# Nanobody substitutions against a Geodermatophilaceae thioesterase domain-containing protein

The target is a thioesterase domain-containing protein from Geodermatophilaceae.

Target sequence: MPALSRLVSSRSFPEGWLREGVHAPHFLVVDAVSQVWEEVLIGLGDDLLHPRHLAVVRVAFDYRHEVFVAPGEFEVDVVRIGRTSVELAVRLHRGGRPVVDAQVVLANVDDDRTAAVPLSDRQRAALETIAVPREVPAP

Starting nanobody, numbered sequentially along the chain: QVQLVESGGGLVRTGGSLRLSCAASGSLSEYLVHKWYRQAPGLQREWIATIFSNGFVDYASSVEGRFTGSRENEETVYLYLNNLEPEDTAVYYCEVFARRTIRSYWGQGTQVTVSS

Folding the sequences together gives this model.
């Protein structure tokens, strides 16, 4: 079962949280979302977009339905590329139904992680491969 | 289940050329990137190139100018190997990163042998 493992990191969740049908605590969802966008960025460019070059600036979660510890599908899109930042939309679907919408804003940072720096042309090109037109936020 | 096959390897003389193919099940739109690696006997696997779904290609400095990655159709990604040298002898692997599973899948590799 591959999708269930994404809600349960290898770094241990309490064993009872692995049972199917258990309500997933908010921290497990946050952890799963984080692992997902990190894996996507590494998959895109290895060191080019590696999370060590990025700092989380903002995250927001909208829970549309109850989340259970069970298989699900994640979707990651780049919704905005700024001068020093990138905004991701990470969506969790279950049975074809959206259950979590997450916004993640990341800053590109220097090697010492002291300041935001412009995204390189190569970083931008890679991010464009998963870029979508910006959607108007719901009221 | 992703099924992935590399092909196009073979024996070639120094200065020769080969075209490697990476065919993964389904259409190319199912994958965010195709990456090429190579591994010579006794050495660590070396990243060579990443071909992005939008056509952009990123190359390792060791092969830039000699190797070209391309997407020429809806099914297959290619790596053109030009001006081959004995040091290019290796098993070449394709890795695909699937959009919907957010997982990497690897082929079995294709042997490239460059003789003097």
């Amino acid at each position: 079962m591959p999708a269930l493992s994404r809600l349960v990191s290898s770094r241990s969740f309490p064993e009872g949280w692995l049972r199917e049908g258990v309500h997933a605590p908010h921290f497990l969802v946050v952890d799963a979302v984080s692992q997902v966008w990190e894996e996507v960025l590494i998959g895109l460019g290895d060191d080019l977009l590696h999370p060590r070059h990025l700092a989380v600036v903002r995250v927001a979660f909208d829970y549309r339905h109850e989340v259970f510890v069970a298989p699900g599908e994640f979707e990651v899109d780049v919704v905005r590329i700024g001068r020093t930042s990138v905004e991701l939309a990470v969506r969790l679907h279950r049975g074809g139904r959206p259950v979590v919408d997450a916004q993640v804003v990341l800053a590109n940072v220097d090697d010492d992680r002291t300041a935001a720096v412009p995204l390189s042309d190569r970083q931008r090109a890679a991010l464009e491969t998963i870029a979508v037109p910006r959607e108007v936020p719901a009221p | 289940q992703v099924q992935l096959v590399e092909s196009g390897g073979g024996l070639v003389r120094t200065g020769g050329s080969l075209r490697l193919s990476c065919a993964a099940s389904g259409s190319l739109s199912e994958y965010l990137v195709h990456k090429w690696y190579r591994q010579a006997p006794g050495l660590q696997r070396e990243w060579i190139a990443t071909i992005f779904s939008n056509g952009f290609v990123d190359y390792a400095s060791s092969v830039e100018g000699r190797f070209t990655g391309s997407r020429e159709n809806e099914e297959t990604v290619y790596l053109y190997l030009n001006n081959l040298e004995p040091e290019d002898t290796a098993v070449y692997y394709c890795e695909v990163f699937a959009r919907r599973t957010i997982r990497s899948y690897w082929g079995q590799g294709t042997q490239v042998t460059v003789s003097s």

All structures and binding effects here are computational predictions, and none comes from an experiment.

## Design 1

In the binder's CDR2, F52 rests against target L44, A126 and T129, F56 against R122 and A125, and D58 forms a salt bridge with R122. What predicted consequence do F52R, F56Y and D58T have for binding?

Result: Predicted binding becomes stronger, and this design becomes the current lead. R52 keeps the old packing while adding a hydrogen bond to the target's L44 backbone and a salt bridge with D46. Y56 lies against target A125 and A126, and T58 gives up the salt bridge. Binder W47 and T50 also gain contact with target D46. Engaging this acidic residue may explain the gain, but no single substitution can be credited.

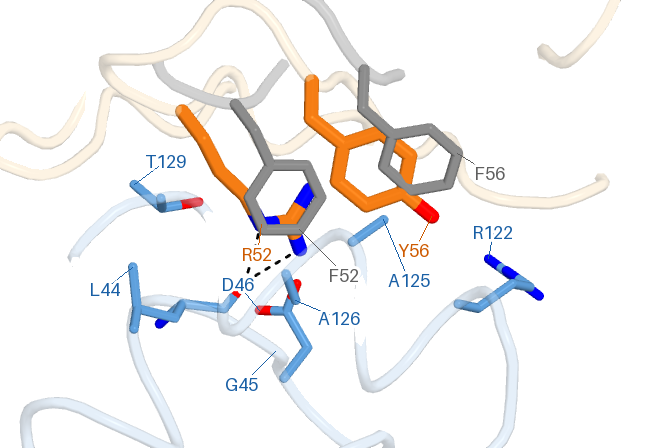
F52R and F56Y near target L44, D46, A125 and A126, with old side chains gray, new ones orange and target residues blue. Only one of the repeated predictions is pictured each time, with dashes for its possible hydrogen bonds; the text follows the consensus of the predictions, so the two can differ.

## Design 2

Binder Y56 covers A125 and A126 on a target helix. Is the binder predicted to bind better with Y56D?

Result: No, far worse, and the lead stays. No reliable binding pose emerges. A short, charged side chain is probably a poor replacement for an aromatic ring over these nonpolar alanines.

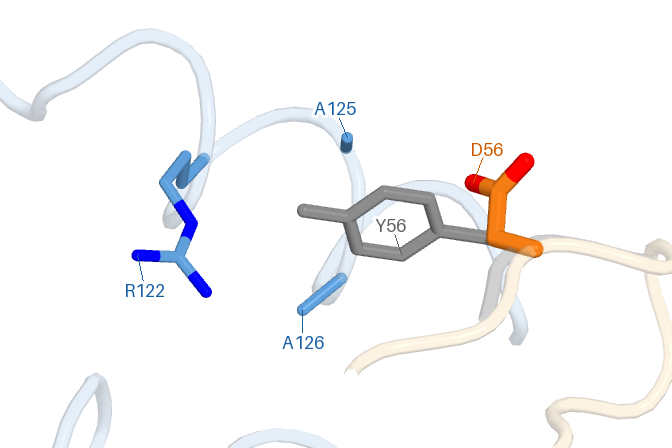
Y56D overlaid on the earlier pose, near target R122, A125 and A126.

## Design 3

Binder L32, in CDR1, touches target L44 and I130. In CDR3, F97 touches target E39 and V40, while R100 pairs with E73 and E75 and makes a backbone hydrogen bond with F74. Is the variant with L32F, F97L and R100K expected to bind less or more tightly than the current lead?

Result: Much less tightly, by prediction, so it is dropped. The binder cannot be placed with confidence. Altered nonpolar packing could be responsible, but the three effects cannot be separated here.

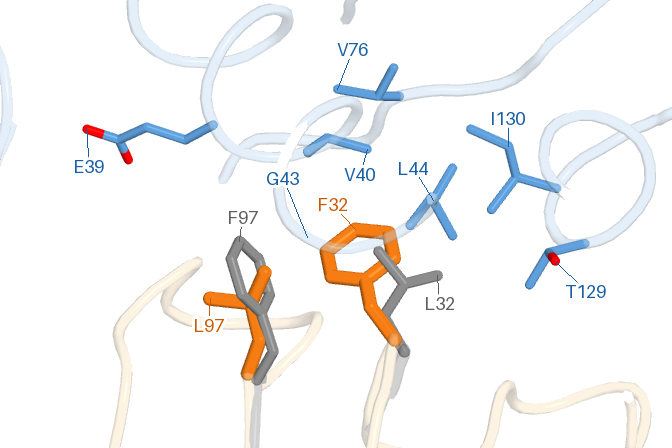
L32F and F97L overlaid on the earlier pose, near target E39, V40, L44 and I130.

## Design 4

Binder L32 sits against target L44 and I130, and S53, in CDR2, only grazes T129. Is predicted binding up, down or flat after L32M and S53N?

Result: Sharply down, with no dependable pose, and the lead is unchanged. Flexible methionine may fit the nonpolar patch less well than leucine, or asparagine may disturb CDR2.

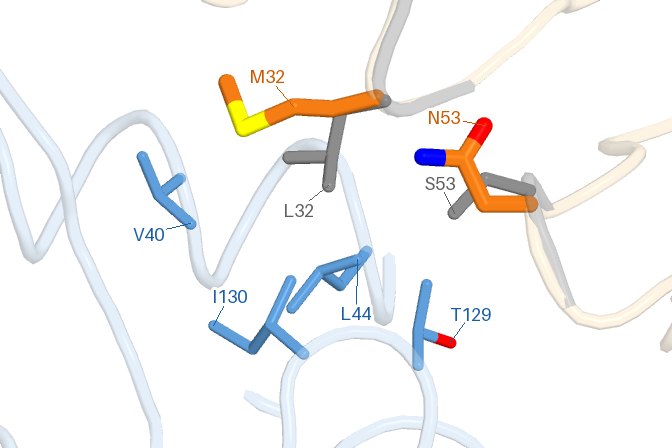
L32M and S53N overlaid on the earlier pose, near target L44, T129 and I130.

## Design 5

Binder K35, in CDR1, touches target G43, hydrogen-bonds to its backbone and forms a salt bridge with D46. Does K35R bring about stronger predicted binding than the current lead's?

Result: Yes, stronger binding is predicted, and K35R is carried forward. R35 keeps the hydrogen bond and salt bridge. Binder L32 gains contact with target T129 and binder F97 with G43, while some other packing is lost. Arginine's broad charged group may better span the helix end and the neighboring D46.

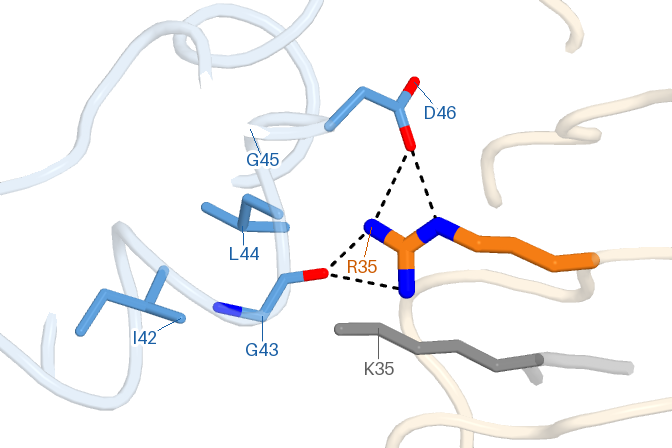
K35R near target G43, L44 and D46.

## Design 6

Binder R35 engages target G43 and D46, and N54, in CDR2, hydrogen-bonds to the backbone of target E128. What do R35Y and N54F do to predicted binding?

Result: It becomes far weaker, and neither is kept. The model finds no convincing pose. Tyrosine lacks the charge for a salt bridge and phenylalanine lacks a side-chain hydrogen bond donor, so either could contribute.

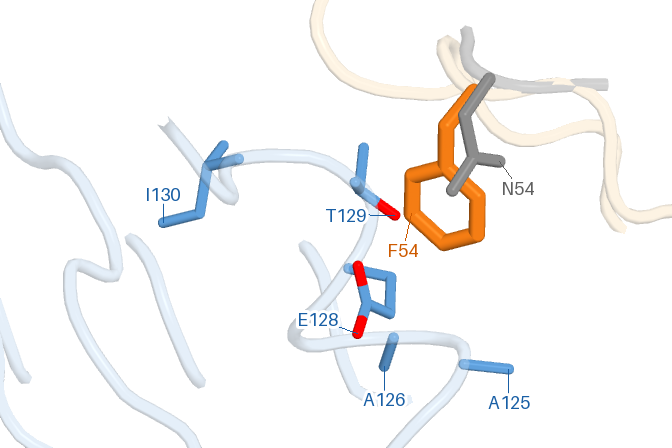
N54F overlaid on the earlier pose, near target A125, E128 and T129.

## Design 7

Binder V57, in CDR2, has no lasting contact with the target. Does the binder bind better in the model with V57I?

Result: Yes, predicted binding improves, and V57I joins the lead. I57 makes no consistent target contact either, so contacts do not explain the gain.

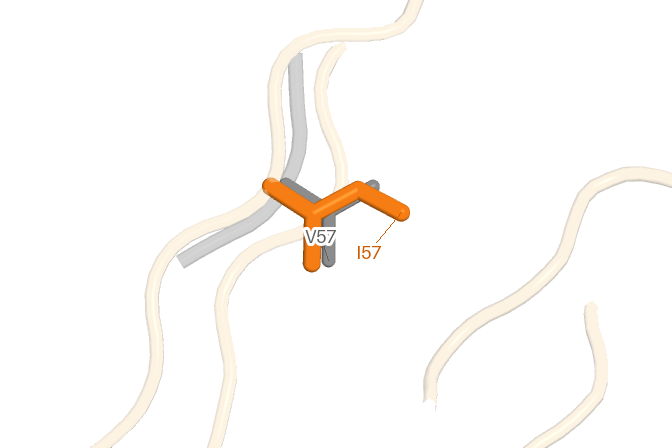
V57I, with no target residue close enough to be drawn.

## Design 8

Binder R52 hydrogen-bonds to the target's L44 backbone, pairs with D46 and lies against A126 and T129. Binder S53 brushes T129. With R52K and S53K, is the variant predicted to hold the target less or more tightly than the current lead?

Result: Far less tightly in the model, so the lead stands. No trustworthy pose is found. Lysine keeps the charge at 52 but may not reproduce arginine's reach and hydrogen bonding, and the extra charge at 53 could also interfere.

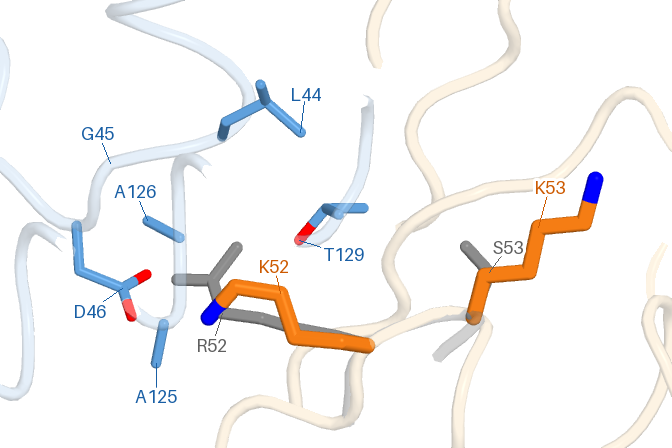
R52K and S53K overlaid on the earlier pose, near target L44, D46 and T129.

## Design 9

Binder R52 reaches target L44, D46, A126 and T129, while N54 now only skims E128 and T129. After R52K and N54H, does predicted binding go up, go down or stay flat?

Result: Far down, without a reliable pose, and both are discarded. Sharing R52K with Design 8 casts suspicion on lysine, though neither design tests it alone.

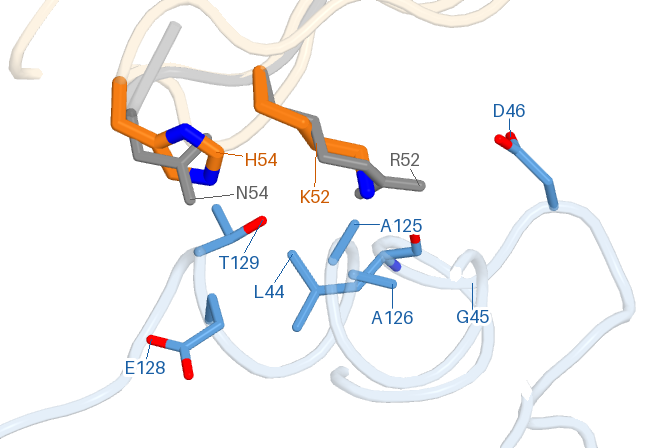
R52K and N54H overlaid on the earlier pose, near target D46, E128 and T129.

## Design 10

Binder R35 hydrogen-bonds to the backbone of target G43 and L44 and pairs with D46. R103, in CDR3, lies near the like-charged target R6. Do R35S and R103K bring about stronger predicted binding?

Result: No, it weakens greatly, and the lead is retained. The binder's placement becomes uncertain. Short, neutral serine probably cannot replace the bonds of R35, although R103K, which preserves charge, may also contribute.

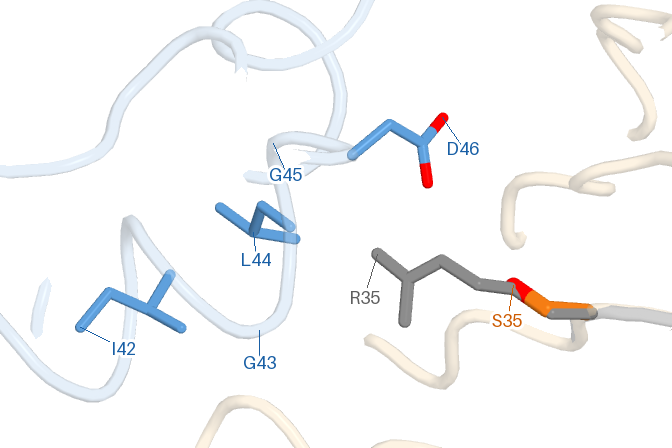
R35S overlaid on the earlier pose, near target G43, L44 and D46.

## Design 11

In the binder's CDR2, T50 touches and hydrogen-bonds to target D46, which T58 scarcely reaches. What consequence do T50L and T58D have for predicted binding?

Result: It becomes stronger, and both enter the lead. D58 restores the starting salt bridge with target R122, while L50 has no steady partner on the target. Binder R52 gains contact with A125 but loses its salt bridge with D46. The restored charge pair plausibly outweighs the losses, though neither substitution is isolated.

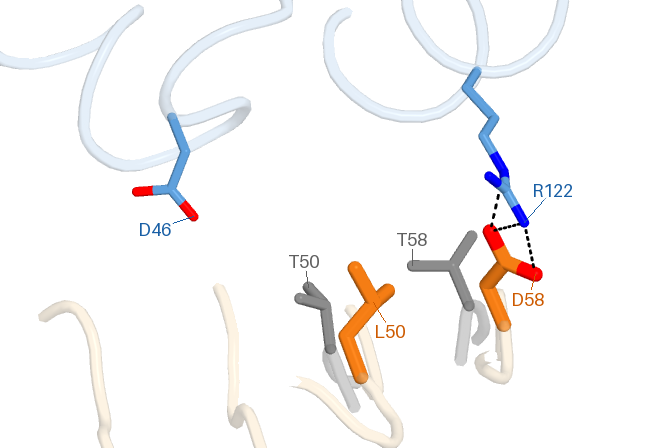
T58D and T50L near target D46 and R122.

## Design 12

Binder F97 lies against V40 and G43 on a target helix. Is the binder expected to bind better with F97L?

Result: No, much worse, so F97 stays. No pose is predicted with confidence. Glycine leaves a flat stretch of helix that a ring probably covers better than leucine does. This substitution might also suffice to explain Design 3.

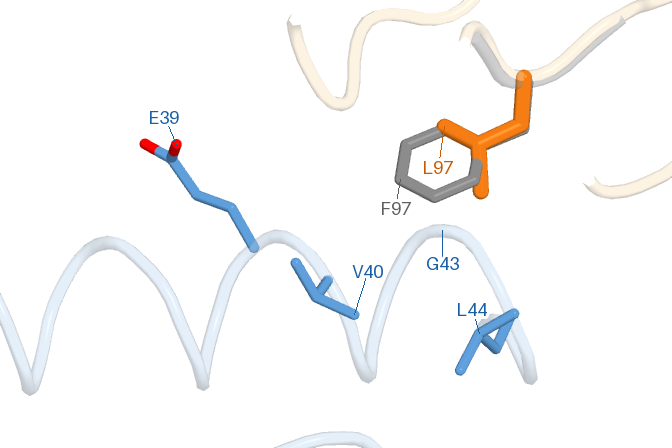
F97L overlaid on the earlier pose, near target V40 and G43.

## Design 13

Binder L32 nestles among target L44, T129 and I130. Is the L32N variant predicted to bind less or more tightly than the current lead?

Result: Far less tightly, by prediction, and L32 remains. The variant has no dependable pose. Polar asparagine likely pays to shed water in this largely nonpolar patch and recovers little through packing.

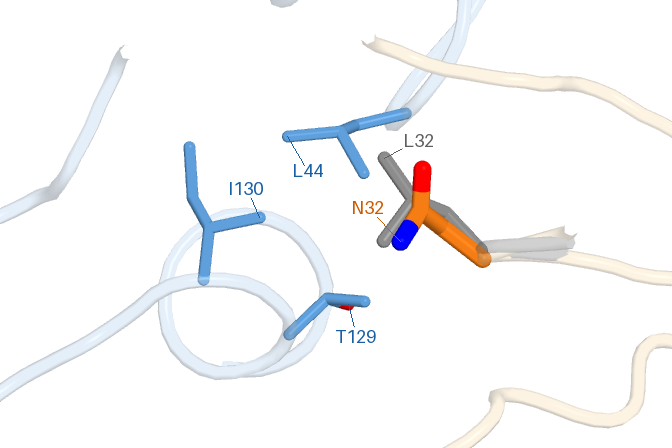
L32N overlaid on the earlier pose, near target L44, T129 and I130.

## Design 14

Binder L32 touches target L44, T129 and I130, its neighbor V33 touches L44, and R100 now barely reaches E73. Up, down or flat: where does predicted binding go after L32F, V33S and R100N?

Result: Steeply down, with no credible pose, and none is kept. Phenylalanine may crowd the patch around target L44 while serine removes nonpolar contact, but a role for R100N cannot be excluded.

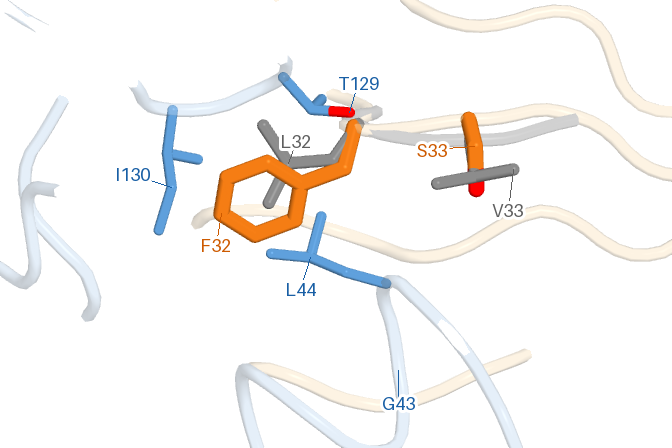
L32F and V33S overlaid on the earlier pose, near target L44, T129 and I130.

## Design 15

Binder L32 contacts target L44, T129 and I130. Binder R52 hydrogen-bonds to T129 and the L44 backbone and lies along A125, A126 and T129. Do L32I and R52F produce stronger predicted binding than the current lead's?

Result: No, it weakens greatly, and the lead holds. The model cannot confidently place the binder. Phenylalanine cannot make arginine's hydrogen bonds, but the starting design does form an interface with F52, so isoleucine's different branching or the intervening substitutions may matter too.

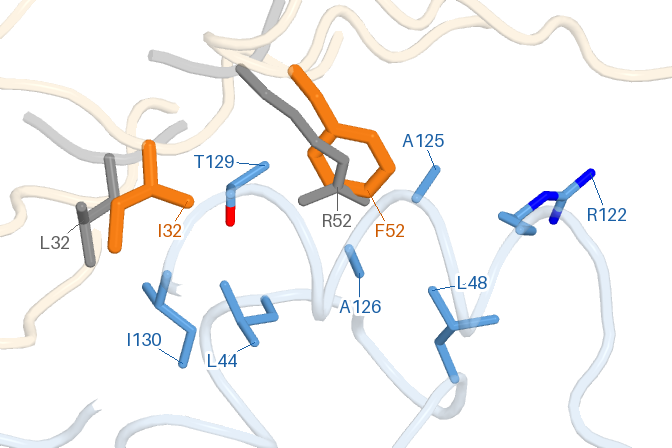
R52F and L32I near target L44, A126, T129 and I130.

## The overall best design

Design 11 is the best, with predicted binding far stronger than at the start and a confidently modelled interface. It carries K35R, T50L, F52R, F56Y and V57I, with position 58 back to aspartate.

Final sequence: QVQLVESGGGLVRTGGSLRLSCAASGSLSEYLVHRWYRQAPGLQREWIALIRSNGYIDYASSVEGRFTGSRENEETVYLYLNNLEPEDTAVYYCEVFARRTIRSYWGQGTQVTVSS

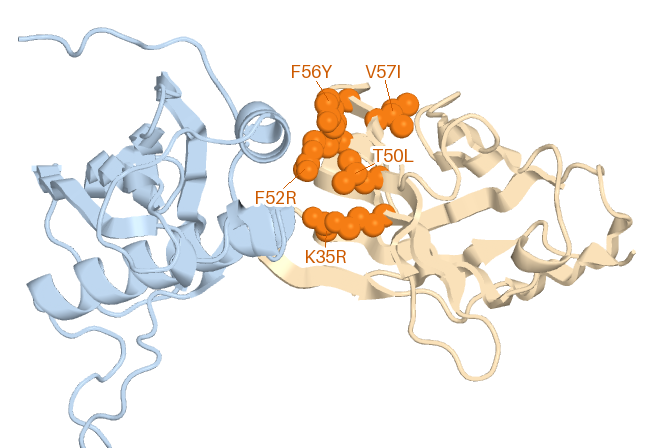
The whole final complex, with the target pale blue, the binder pale orange and side chains that differ from the start as orange spheres.

## What this target wants from a binder

The predictions favor a binder that covers two helical stretches of the target, E39 to L44 and R122 to I130, with well-fitted side chains. Binder L32 fills the patch at target L44, T129 and I130, with V33 alongside. Aromatic rings suit binder position 97, over target V40 and G43, and position 56, over A125.

For polar contacts, the predictions favor arginine at binder position 35, bonding to the target backbone at G43 and L44 and pairing with D46. They also favor arginine at 52, linking the two helices, and aspartate at 58, facing target R122, though both are tested only in combination. Binder L50 and I57 belong to the best design without steadily touching the target.

The clearest things to avoid are asparagine at 32, aspartate at 56 and leucine at 97, each of which alone sharply weakens predicted binding. Combinations that replace R35, R52 or L32 also fare poorly, even when the replacement looks conservative, suggesting that side-chain shape matters here along with charge and nonpolar character.